# Fitting an antibody to a charged, largely helical surface

A protein surface that mixes charged and nonpolar side chains poses a double problem. A binder has to cover the hydrocarbon while supplying partners for the charged groups it takes out of water. The site studied here, on a thiamine-binding protein domain-containing protein from Schaalia cardiffensis, was of this kind: mostly helical, rich in acidic residues, and dotted with basic and aliphatic ones.

Target sequence: MLLAFAVAPTTTSSAEGAVTSAVARAVKIVRESGLPYETTSMFTTIEGEWDEVMSVVKAATDAVAEVSPRVSLVMKADIRAGRSDEMHGKLERLESAIAELG

The binder was an antibody Fv, made of a heavy and a light variable domain.

Starting design: VH: EVQLVESGGGLVQPGGSLRLSCAASGFTFSDYYMHWVRQSPGKGLEWVARILISSGSTRYADSVKGRFTISADTSKNTAYLQMNSLRAEDTAIYYCSRSDRFAPLVLDYWGQGTLVTVSS VL: DIQMTQSPILLSASVGDRVTITCRASQDISDFLAWYQQRTNGSPRLLIYSASTLQSGVPSRFSGSRSGTDFTLTISSLQPEDEADYYCQQALFVIATFGAGTKVEIK

Co-folded model of the target and the binder:
């Protein structure tokens, strides 16, 4: 599956350094997960089996929850049976479709 | 009763190949991940590979990637580890283990292990 | 890469003693930590998962706890059959990582 998610604290009560450190821990969890990932300005996308992906999301959410009593988590999943390497496959299909317009 | 029985270990020369088997019984094979974990005096416990039986999805440790292949035969309830291009540092006891899909790295049952010795 | 650091490497204690083994993760893994026991000539056996949840069939003298990235396995009253090697393992990332182990000996 592909899962795009964003996790953020929803309060301003914590010290700015503590919030930045918690967000950095959440990003590091994704980077060290062993799952293929891509981070944009708004979302981090990860690819893996459902339970692998959701464990990483839970750990990232827990890291932010340590500094914020309220956490915003937004997720969108693309679930397709029998597919893998979707991070690169979507780009390849798009490049092929662009070439056909030519 | 859950049983995991490894076989296929032995003595092999560097550059050689070996195939390990893990016969599973007492549980629904397709509900589980199957893992190989090896143990040596120099490296301790080292996770090697896993397969999700339901999808055939595989993952490998960097130290074995490109040389080892994990597979499964659901008609025989058996997982396999094909080991190619063996090196001295691959010498270890190889365990098969399982994990529940809801806890993919919690290795809740282990076989007795099979010894692989790689020496000139 | 995540590292799991166990201490002590070797622990000698008497029957009835309270024994504590520690494991530090090099980064945040939430509560995704498991503990295993391996007796001489035996296979590893799951004791605790999710940092503090006791596996079915494991004696209640075993317990686990977490403080940040520090994890503790406790045996409340050491028994002769608890002489073994003990391993922690991070269970969050797709590549499982084990600590180097702690040997518990009976005096």
């Amino acid at each position: 599956m592909l899962l795009a998610f964003a996790v953020a604290p929803t309060t301003t009560s914590s010290a700015e350094g503590a919030v930045t450190s918690a967000v950095a821990r959440a990003v590091k969890i994704v980077r060290e997960s062993g799952l293929p990932y891509e981070t944009t300005s708004m979302f981090t996308t990860i690819e893996g089996e459902w339970d692998e992906v959701m464990s990483v999301v839970k750990a990232a959410t827990d890291a932010v929850a340590e500094v914020s009593p309220r956490v915003s988590l937004v997720m969108k999943a693309d679930i397709r049976a029998g597919r893998s390497d979707e991070m690169h496959g979507k780009l390849e299909r798009l490049e092929s479709a662009i070439a056909e317009l030519g | 009763e859950v049983q995991l029985v490894e076989s296929g270990g032995g003595l092999v020369q560097p550059g050689g190949s070996l195939r390990l088997s893990c016969a599973a019984s007492g549980f629904t094979f397709s509900d589980y991940y199957m893992h190989w974990v090896r143990q040596s005096p120099g490296k301790g416990l080292e996770w090697v590979a896993r397969i999700l039986i339901s999808s055939g999805s595989t993952r490998y440790a960097d130290s074995v990637k490109g040389r080892f292949t994990i597979s499964a035969d659901t008609s025989k309830n058996t997982a396999y580890l094909q080991m190619n291009s063996l090196r001295a540092e691959d010498t270890a006891i190889y365990y098969c283990s399982r994990s529940d899909r809801f806890a993919p790295l919690v290795l809740d049952y282990w076989g007795q292990g099979t010894l692989v010795t790689v020496s000139s | 890469d995540i590292q799991m650091t166990q201490s002590p490497i070797l622990l000698s204690a008497s029957v009835g003693d309270r024994v504590t083994i520690t494991c530090r993760a090099s980064q945040d893994i939430s509560d995704f930590l498991a503990w295993y026991q391996q007796r001489t000539n035996g296979s590893p056996r799951l004791l605790i998962y999710s940092a503090s949840t006791l596996q079915s069939g494991v004696p209640s003298r075993f317990s686990g706890s977490r403080s940040g990235t520090d994890f503790t396995l406790t045996i409340s009253s050491l028994q002769p059959e608890d002489e073994a090697d003990y391993y922690c393992q991070q269970a969050l990332f797709v590549i499982a990582t084990f600590g180097a182990g702690t040997k518990v000996e009976i005096k």

All structures were modelled, and every effect on binding came from a calculation rather than an experiment. Residues are numbered sequentially along each chain, not by an antibody convention, and the binder's are marked heavy or light.

In the starting model, the heavy chain faced an acidic stretch of the target comprising Glu49, Asp51 and Glu52, with heavy Arg50 and Arg59 forming salt bridges to Glu52. The light chain lay across the neighboring helices. Each variant was compared with the parent, meaning the best design up to that point.

## Tyrosine in place of heavy Leu52, glutamine in place of light Phe93

This pair of mutations was predicted to be very harmful. In the parent, heavy Leu52 in CDR-H2 rested against target Glu49, and light Phe93 in CDR-L3 covered target Ile29, Glu32 and Ser33. The variant could not be placed on the target with confidence, so its contacts were unknown. Tyrosine might have crowded its site, or polar glutamine might have replaced the ring poorly, but the two effects could not be separated. Neither mutation was kept.

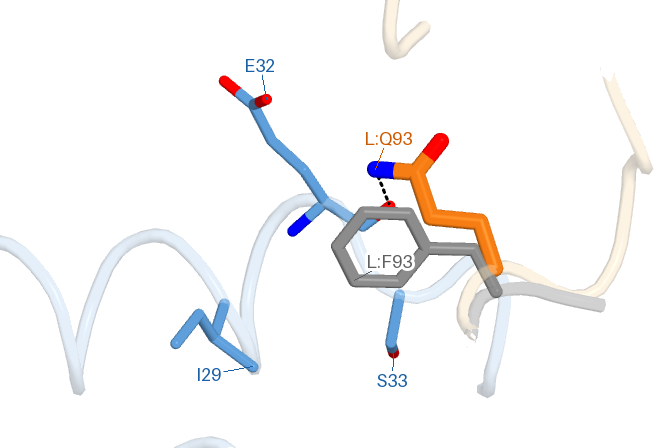
Glutamine in place of light Phe93 beside target Ile29, Glu32 and Ser33, with the old side chain gray, the new one orange and the target's residues blue. These views use one predicted model apiece and draw its polar contacts as dashes; only those that persist from model to model count as bonds in the text.

## Tryptophan in place of heavy Arg101

Tryptophan at this CDR-H3 position was predicted to be harmful. The arginine had only grazed target Asp51, whereas the indole ring lay against both Asp51 and Arg93 of the target. Elsewhere, light Leu92 lost contact with target Val56. The added packing may not have made up for that loss, or for removing a positive charge near an acidic surface. The parent was retained.

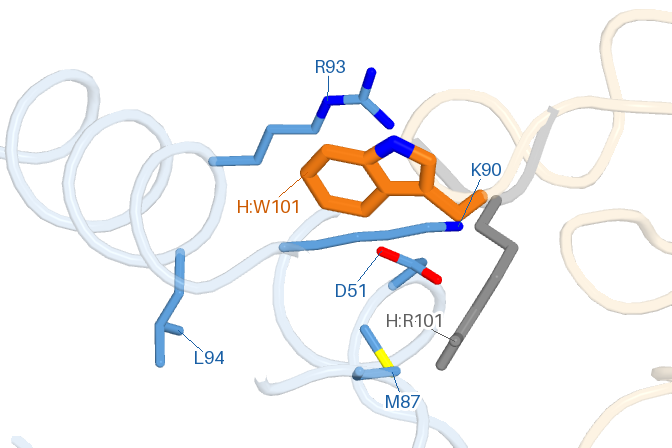
Tryptophan in place of heavy Arg101 with target Asp51, Met87, Lys90, Arg93 and Leu94, the old binder superimposed on the new pose.

## Glutamate in place of heavy Arg101

Reversing the charge at the same position was also predicted to be harmful, and the arginine stayed. Glutamate, like arginine, scarcely reached target Asp51, and light Leu92 again came away from target Val56. Since both replacements removed a positive charge, one reasonable inference was that arginine complemented the acidic patch at a distance, without a close salt bridge.

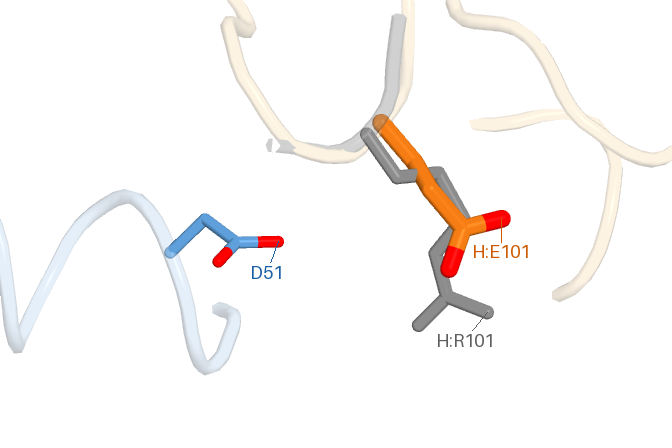
Glutamate in place of heavy Arg101, shown with target Asp51.

## Threonine in place of heavy Ser57, arginine in place of light Ile95

Together, these mutations were predicted to be helpful. In CDR-H2, threonine preserved the serine's hydrogen bond to target Glu49 and also packed against that residue, as its extra methyl group would allow. Light position 95, in CDR-L3, made no steady contact with the target as either isoleucine or arginine.

Around them, heavy Ser55 gained a hydrogen bond to target Glu49, heavy Pro104 met target Glu52, and light Ser30 formed a hydrogen bond to target Lys58. Arginine's charge might also have suited the acidic target, but neither mutation was tested alone, so the credit belonged to the pair. This variant became the parent.

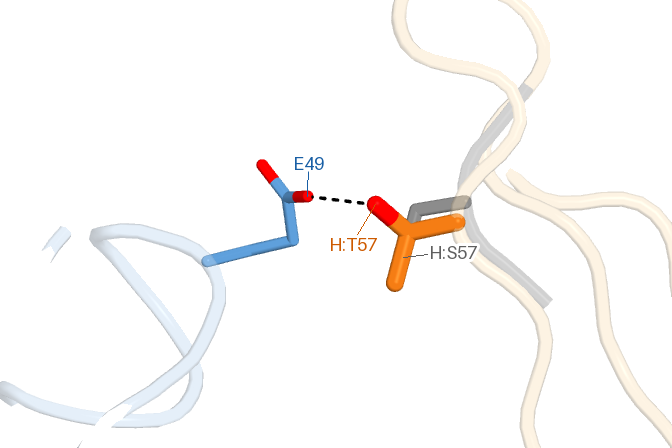
Threonine in place of heavy Ser57, shown with target Glu49.

## Methionine in place of light Asp28

The methionine variant, altered in CDR-L1, was predicted to be harmful and was set aside. Aspartate had formed a salt bridge with target Arg25 and touched target Ile29, though it also sat near the like charge of target Glu66. Methionine removed that repulsion and lay against target Ile29, Asp62, Ala63 and Glu66, while light Gln27 traded packing on target Glu32 for a hydrogen bond. The lost salt bridge appeared to be worth more than these gains.

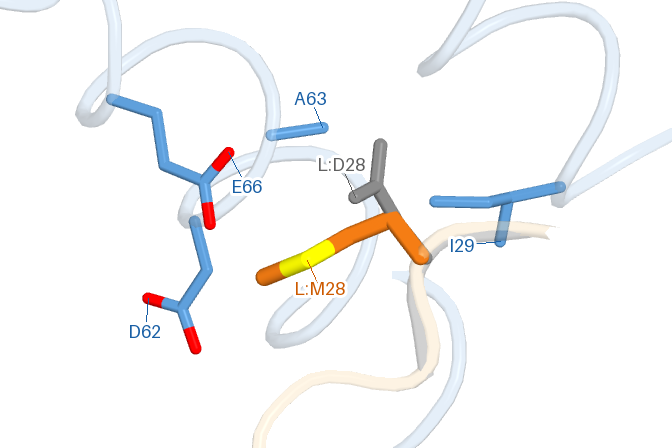
Methionine in place of light Asp28 with target Ile29, Asp62, Ala63 and Glu66, the old binder superimposed on the new pose.

## Tryptophan in place of heavy Arg101 in the updated parent

Alongside heavy Thr57 and light Arg95, tryptophan was again predicted to be harmful. This time the ring merely brushed target Trp50 and Asp51, offering little in exchange for the arginine's charge. Its different placement in the two backgrounds suggested that it had no well-defined pocket. Arginine was retained.

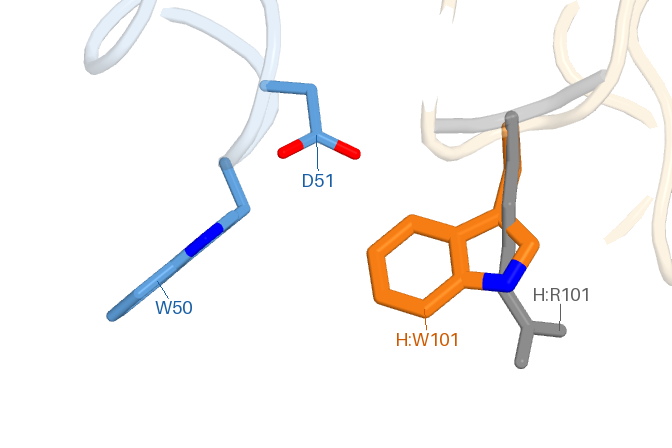
Tryptophan in place of heavy Arg101, shown with target Trp50 and Asp51.

## Tyrosine in place of light Gln27

This CDR-L1 mutation was predicted to be harmless, leaving binding about the same. Glutamine had rested on target Glu32. Tyrosine kept that contact, added a hydrogen bond to it and reached target Lys28. Interactions with such charged side chains compete with water, which may explain why they brought no net benefit. The parent was unchanged.

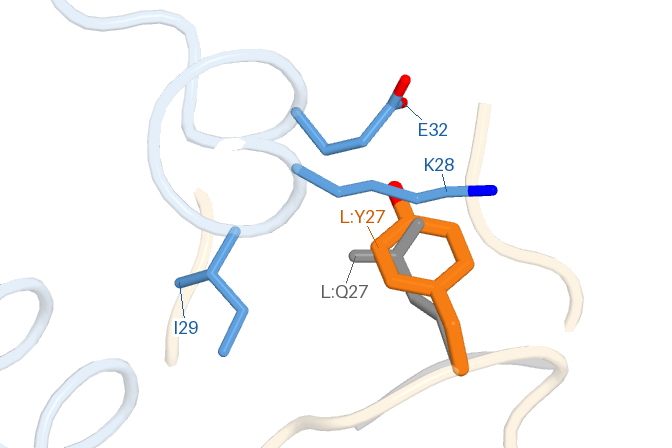
Tyrosine in place of light Gln27, shown with target Lys28, Ile29 and Glu32.

## Tryptophan in place of heavy Arg101, leucine in place of light Val94

The combination was predicted to be very harmful and was not carried forward. Tryptophan left the vicinity of target Asp51 and settled on target Lys90. In CDR-L3, leucine retained valine's backbone hydrogen bond with target Ser33 and its packing on target Gly34 and Leu35, and extended to target Glu52.

Meanwhile, heavy Phe102 parted from target Asp51, heavy Pro104 from target Glu52, and light Ser30 lost its hydrogen bond to target Lys58. Tryptophan alone had been less damaging, which suggested that leucine added to the cost.

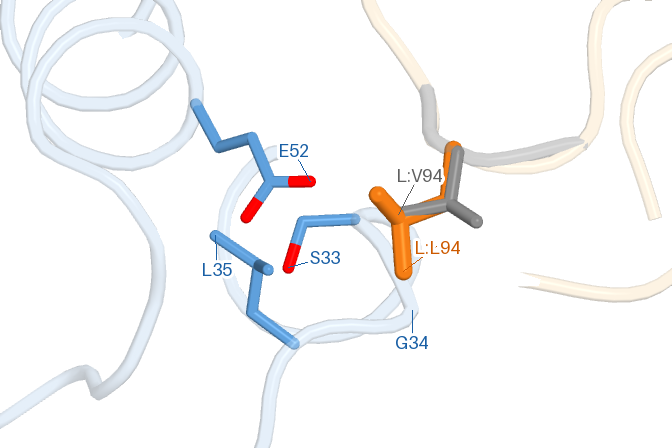
Leucine in place of light Val94 with target Ser33, Gly34, Leu35 and Glu52, the old binder superimposed on the new pose.

## Isoleucine in place of light Phe93

Although it kept the position nonpolar, isoleucine was predicted to be very harmful. It still touched target Glu32 and Ser33 but no longer reached target Ile29. The losses spread to the contacts of light Leu92 with target Val56, heavy Pro104 with target Glu52, and light Ser30 with target Lys58. The broad phenyl ring probably helped seat the whole binder in a way that a shorter, branched side chain could not. Phenylalanine stayed.

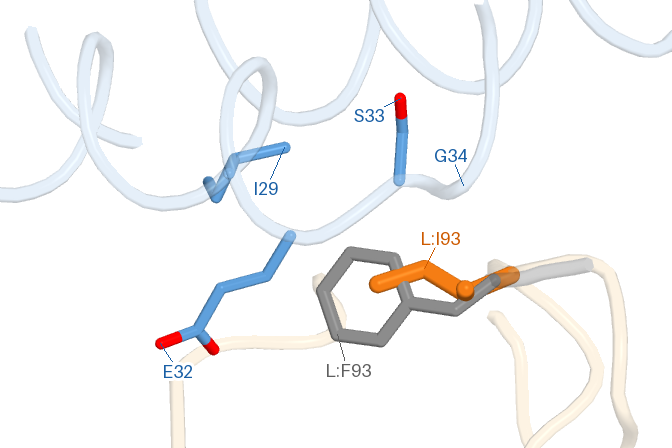
Isoleucine in place of light Phe93, shown with target Ile29, Glu32, Ser33 and Gly34.

## Methionine in place of heavy Phe102

Methionine at this CDR-H3 position was predicted to be harmless, with no clear gain or loss. The phenyl ring had lain against target Asp51, which methionine hardly reached. Contact between this ring and a small acidic residue seemed to contribute little. With no advantage to the variant, the parent stood.

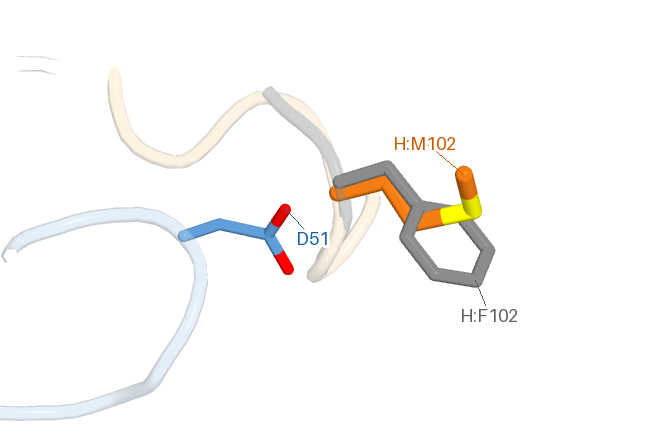
Methionine in place of heavy Phe102, shown with target Asp51.

## Leucine in place of light Val94

On its own, leucine was predicted to be harmful, so valine was kept. The backbone hydrogen bond with target Ser33 and the packing on target Gly34 and Leu35 all survived. Both leucine and heavy Arg50 gained packing on target Glu52, while heavy Phe102 lost its contact with target Asp51. These changes did not clearly explain the result, though compact valine may have fitted better where the two backbones met.

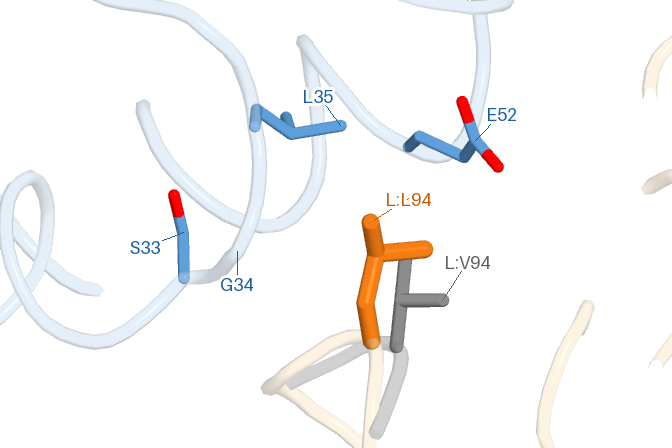
Leucine in place of light Val94, shown with target Ser33, Gly34, Leu35 and Glu52.

## Phenylalanine in place of heavy Pro104

Introducing this ring into CDR-H3 was predicted to be helpful. Proline had packed against target Asp51 and Glu52. Phenylalanine kept both contacts and added a backbone hydrogen bond to Asp51. Proline lacks an amide hydrogen, so replacing it supplies a backbone donor, a natural partner for a carboxylate.

Heavy Arg59 and light Val94 also closed against target Glu52, although heavy Phe102 left target Asp51. The benefit could have come from the new donor, the larger side chain or both. The variant became the parent.

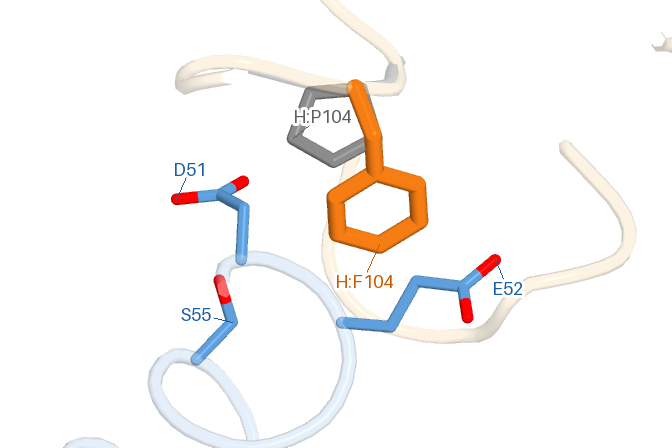
Phenylalanine in place of heavy Pro104, shown with target Asp51, Glu52 and Ser55.

## Phenylalanine in place of light Leu92

In CDR-L3, this mutation was predicted to be very harmful. Leucine had sat on target Ser55, Val56 and Ala59, and phenylalanine touched all of these as well as target Ile29. However, heavy Arg59 and light Val94 lost their packing on target Glu52. The bulkier ring may have acted as a wedge, making more contact locally while loosening its surroundings. Leucine was retained.

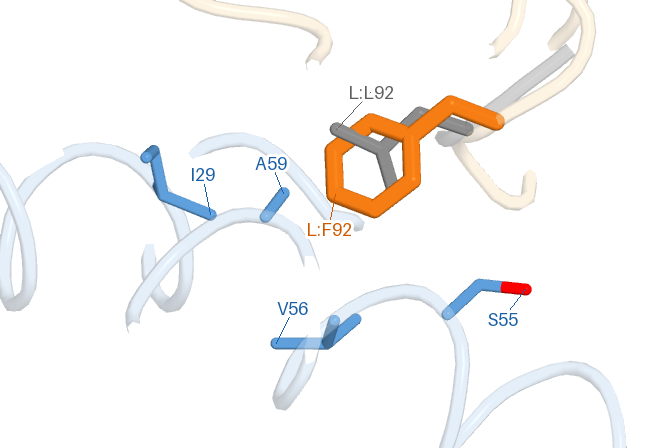
Phenylalanine in place of light Leu92, shown with target Ile29, Ser55, Val56 and Ala59.

## Phenylalanine in place of heavy Tyr33

Removing the hydroxyl from this CDR-H1 ring was predicted to be helpful. Both residues packed against target Glu49, and the only other change was the loss of a backbone hydrogen bond from light Asp1 to target Glu32. The contacts therefore did not account for the gain. Possibly the hydroxyl had been shielded from water without finding a good partner. This variant replaced the parent.

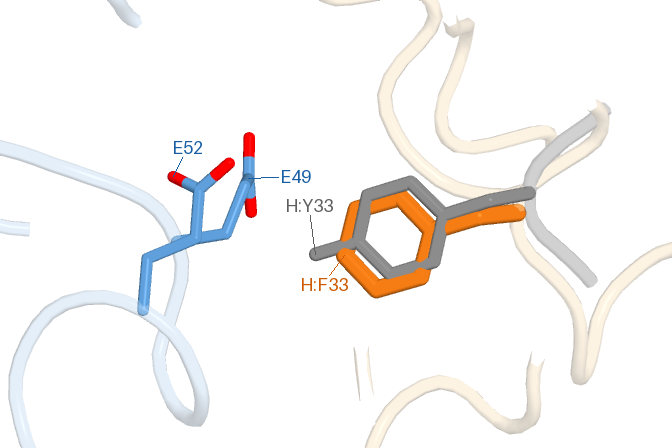
Phenylalanine in place of heavy Tyr33, shown with target Glu49 and Glu52.

## Isoleucine in place of light Asp28

The isoleucine variant was predicted to be very harmful and was discarded. It touched target Ile29 and Ala63 but gave up aspartate's packing and salt bridge with target Arg25. Light Gln27 gained a hydrogen bond to target Glu32 and light Ser30 packed on target Asp62, while heavy Arg59 lost packing on target Glu52. As with methionine, nonpolar contact seemed a poor substitute for the ion pair.

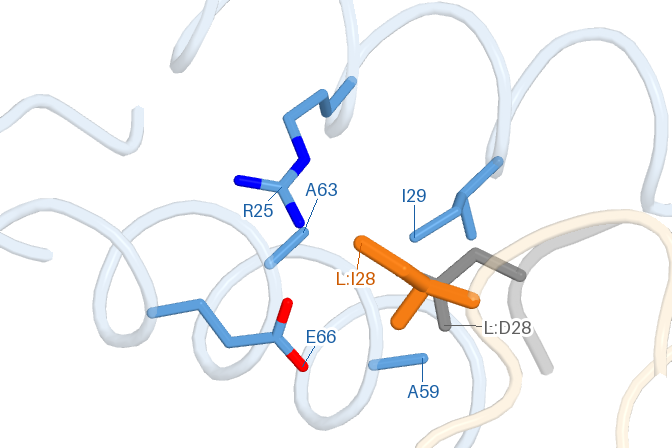
Isoleucine in place of light Asp28, shown with target Arg25, Ile29, Ala59, Ala63 and Glu66.

## The resulting design

The best design carried heavy Phe33, Thr57 and Phe104 together with light Arg95. Its interface was modelled with confidence, and it was predicted to bind far better than the starting design.

Final design: VH: EVQLVESGGGLVQPGGSLRLSCAASGFTFSDYFMHWVRQSPGKGLEWVARILISSGTTRYADSVKGRFTISADTSKNTAYLQMNSLRAEDTAIYYCSRSDRFAFLVLDYWGQGTLVTVSS VL: DIQMTQSPILLSASVGDRVTITCRASQDISDFLAWYQQRTNGSPRLLIYSASTLQSGVPSRFSGSRSGTDFTLTISSLQPEDEADYYCQQALFVRATFGAGTKVEIK

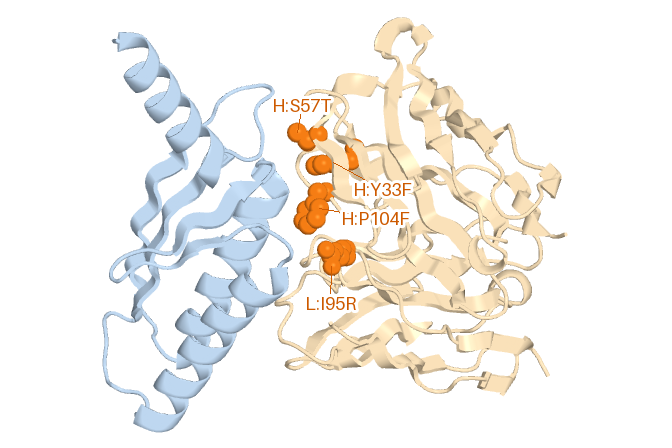
The final complex, with the target pale blue, the binder pale orange and the side chains that differ from the start as orange spheres.

## What the target asks of a binder

On the heavy chain, the predictions favored hydrogen-bond donors and positive charge facing the acidic stretch, with nonpolar packing alongside. Target Glu49 took hydrogen bonds from heavy Ser55 and Thr57 and was flanked by heavy Phe33 and Leu52. Target Asp51 bonded to the backbone of heavy Ala103 and Phe104, and target Glu52 paired with heavy Arg50 and Arg59. Phenylalanine was preferred to tyrosine at heavy 33 and to proline at heavy 104, and arginine to tryptophan or glutamate at heavy 101.

On the light chain, they favored closely matched shapes in CDR-L3: leucine at 92 over target Val56 and Ala59, an aromatic ring at 93 reaching target Ile29, and valine at 94 beside the backbone bond to target Ser33. They also favored aspartate at light 28, opposite target Arg25. Light 27 and heavy 102 each tolerated the replacement tried.

The changes to avoid, by these predictions, were enlarging light Leu92 or Val94, shrinking light Phe93, and trading the charge of light Asp28 or heavy Arg101 for nonpolar bulk, even where the new side chain touched more of the target.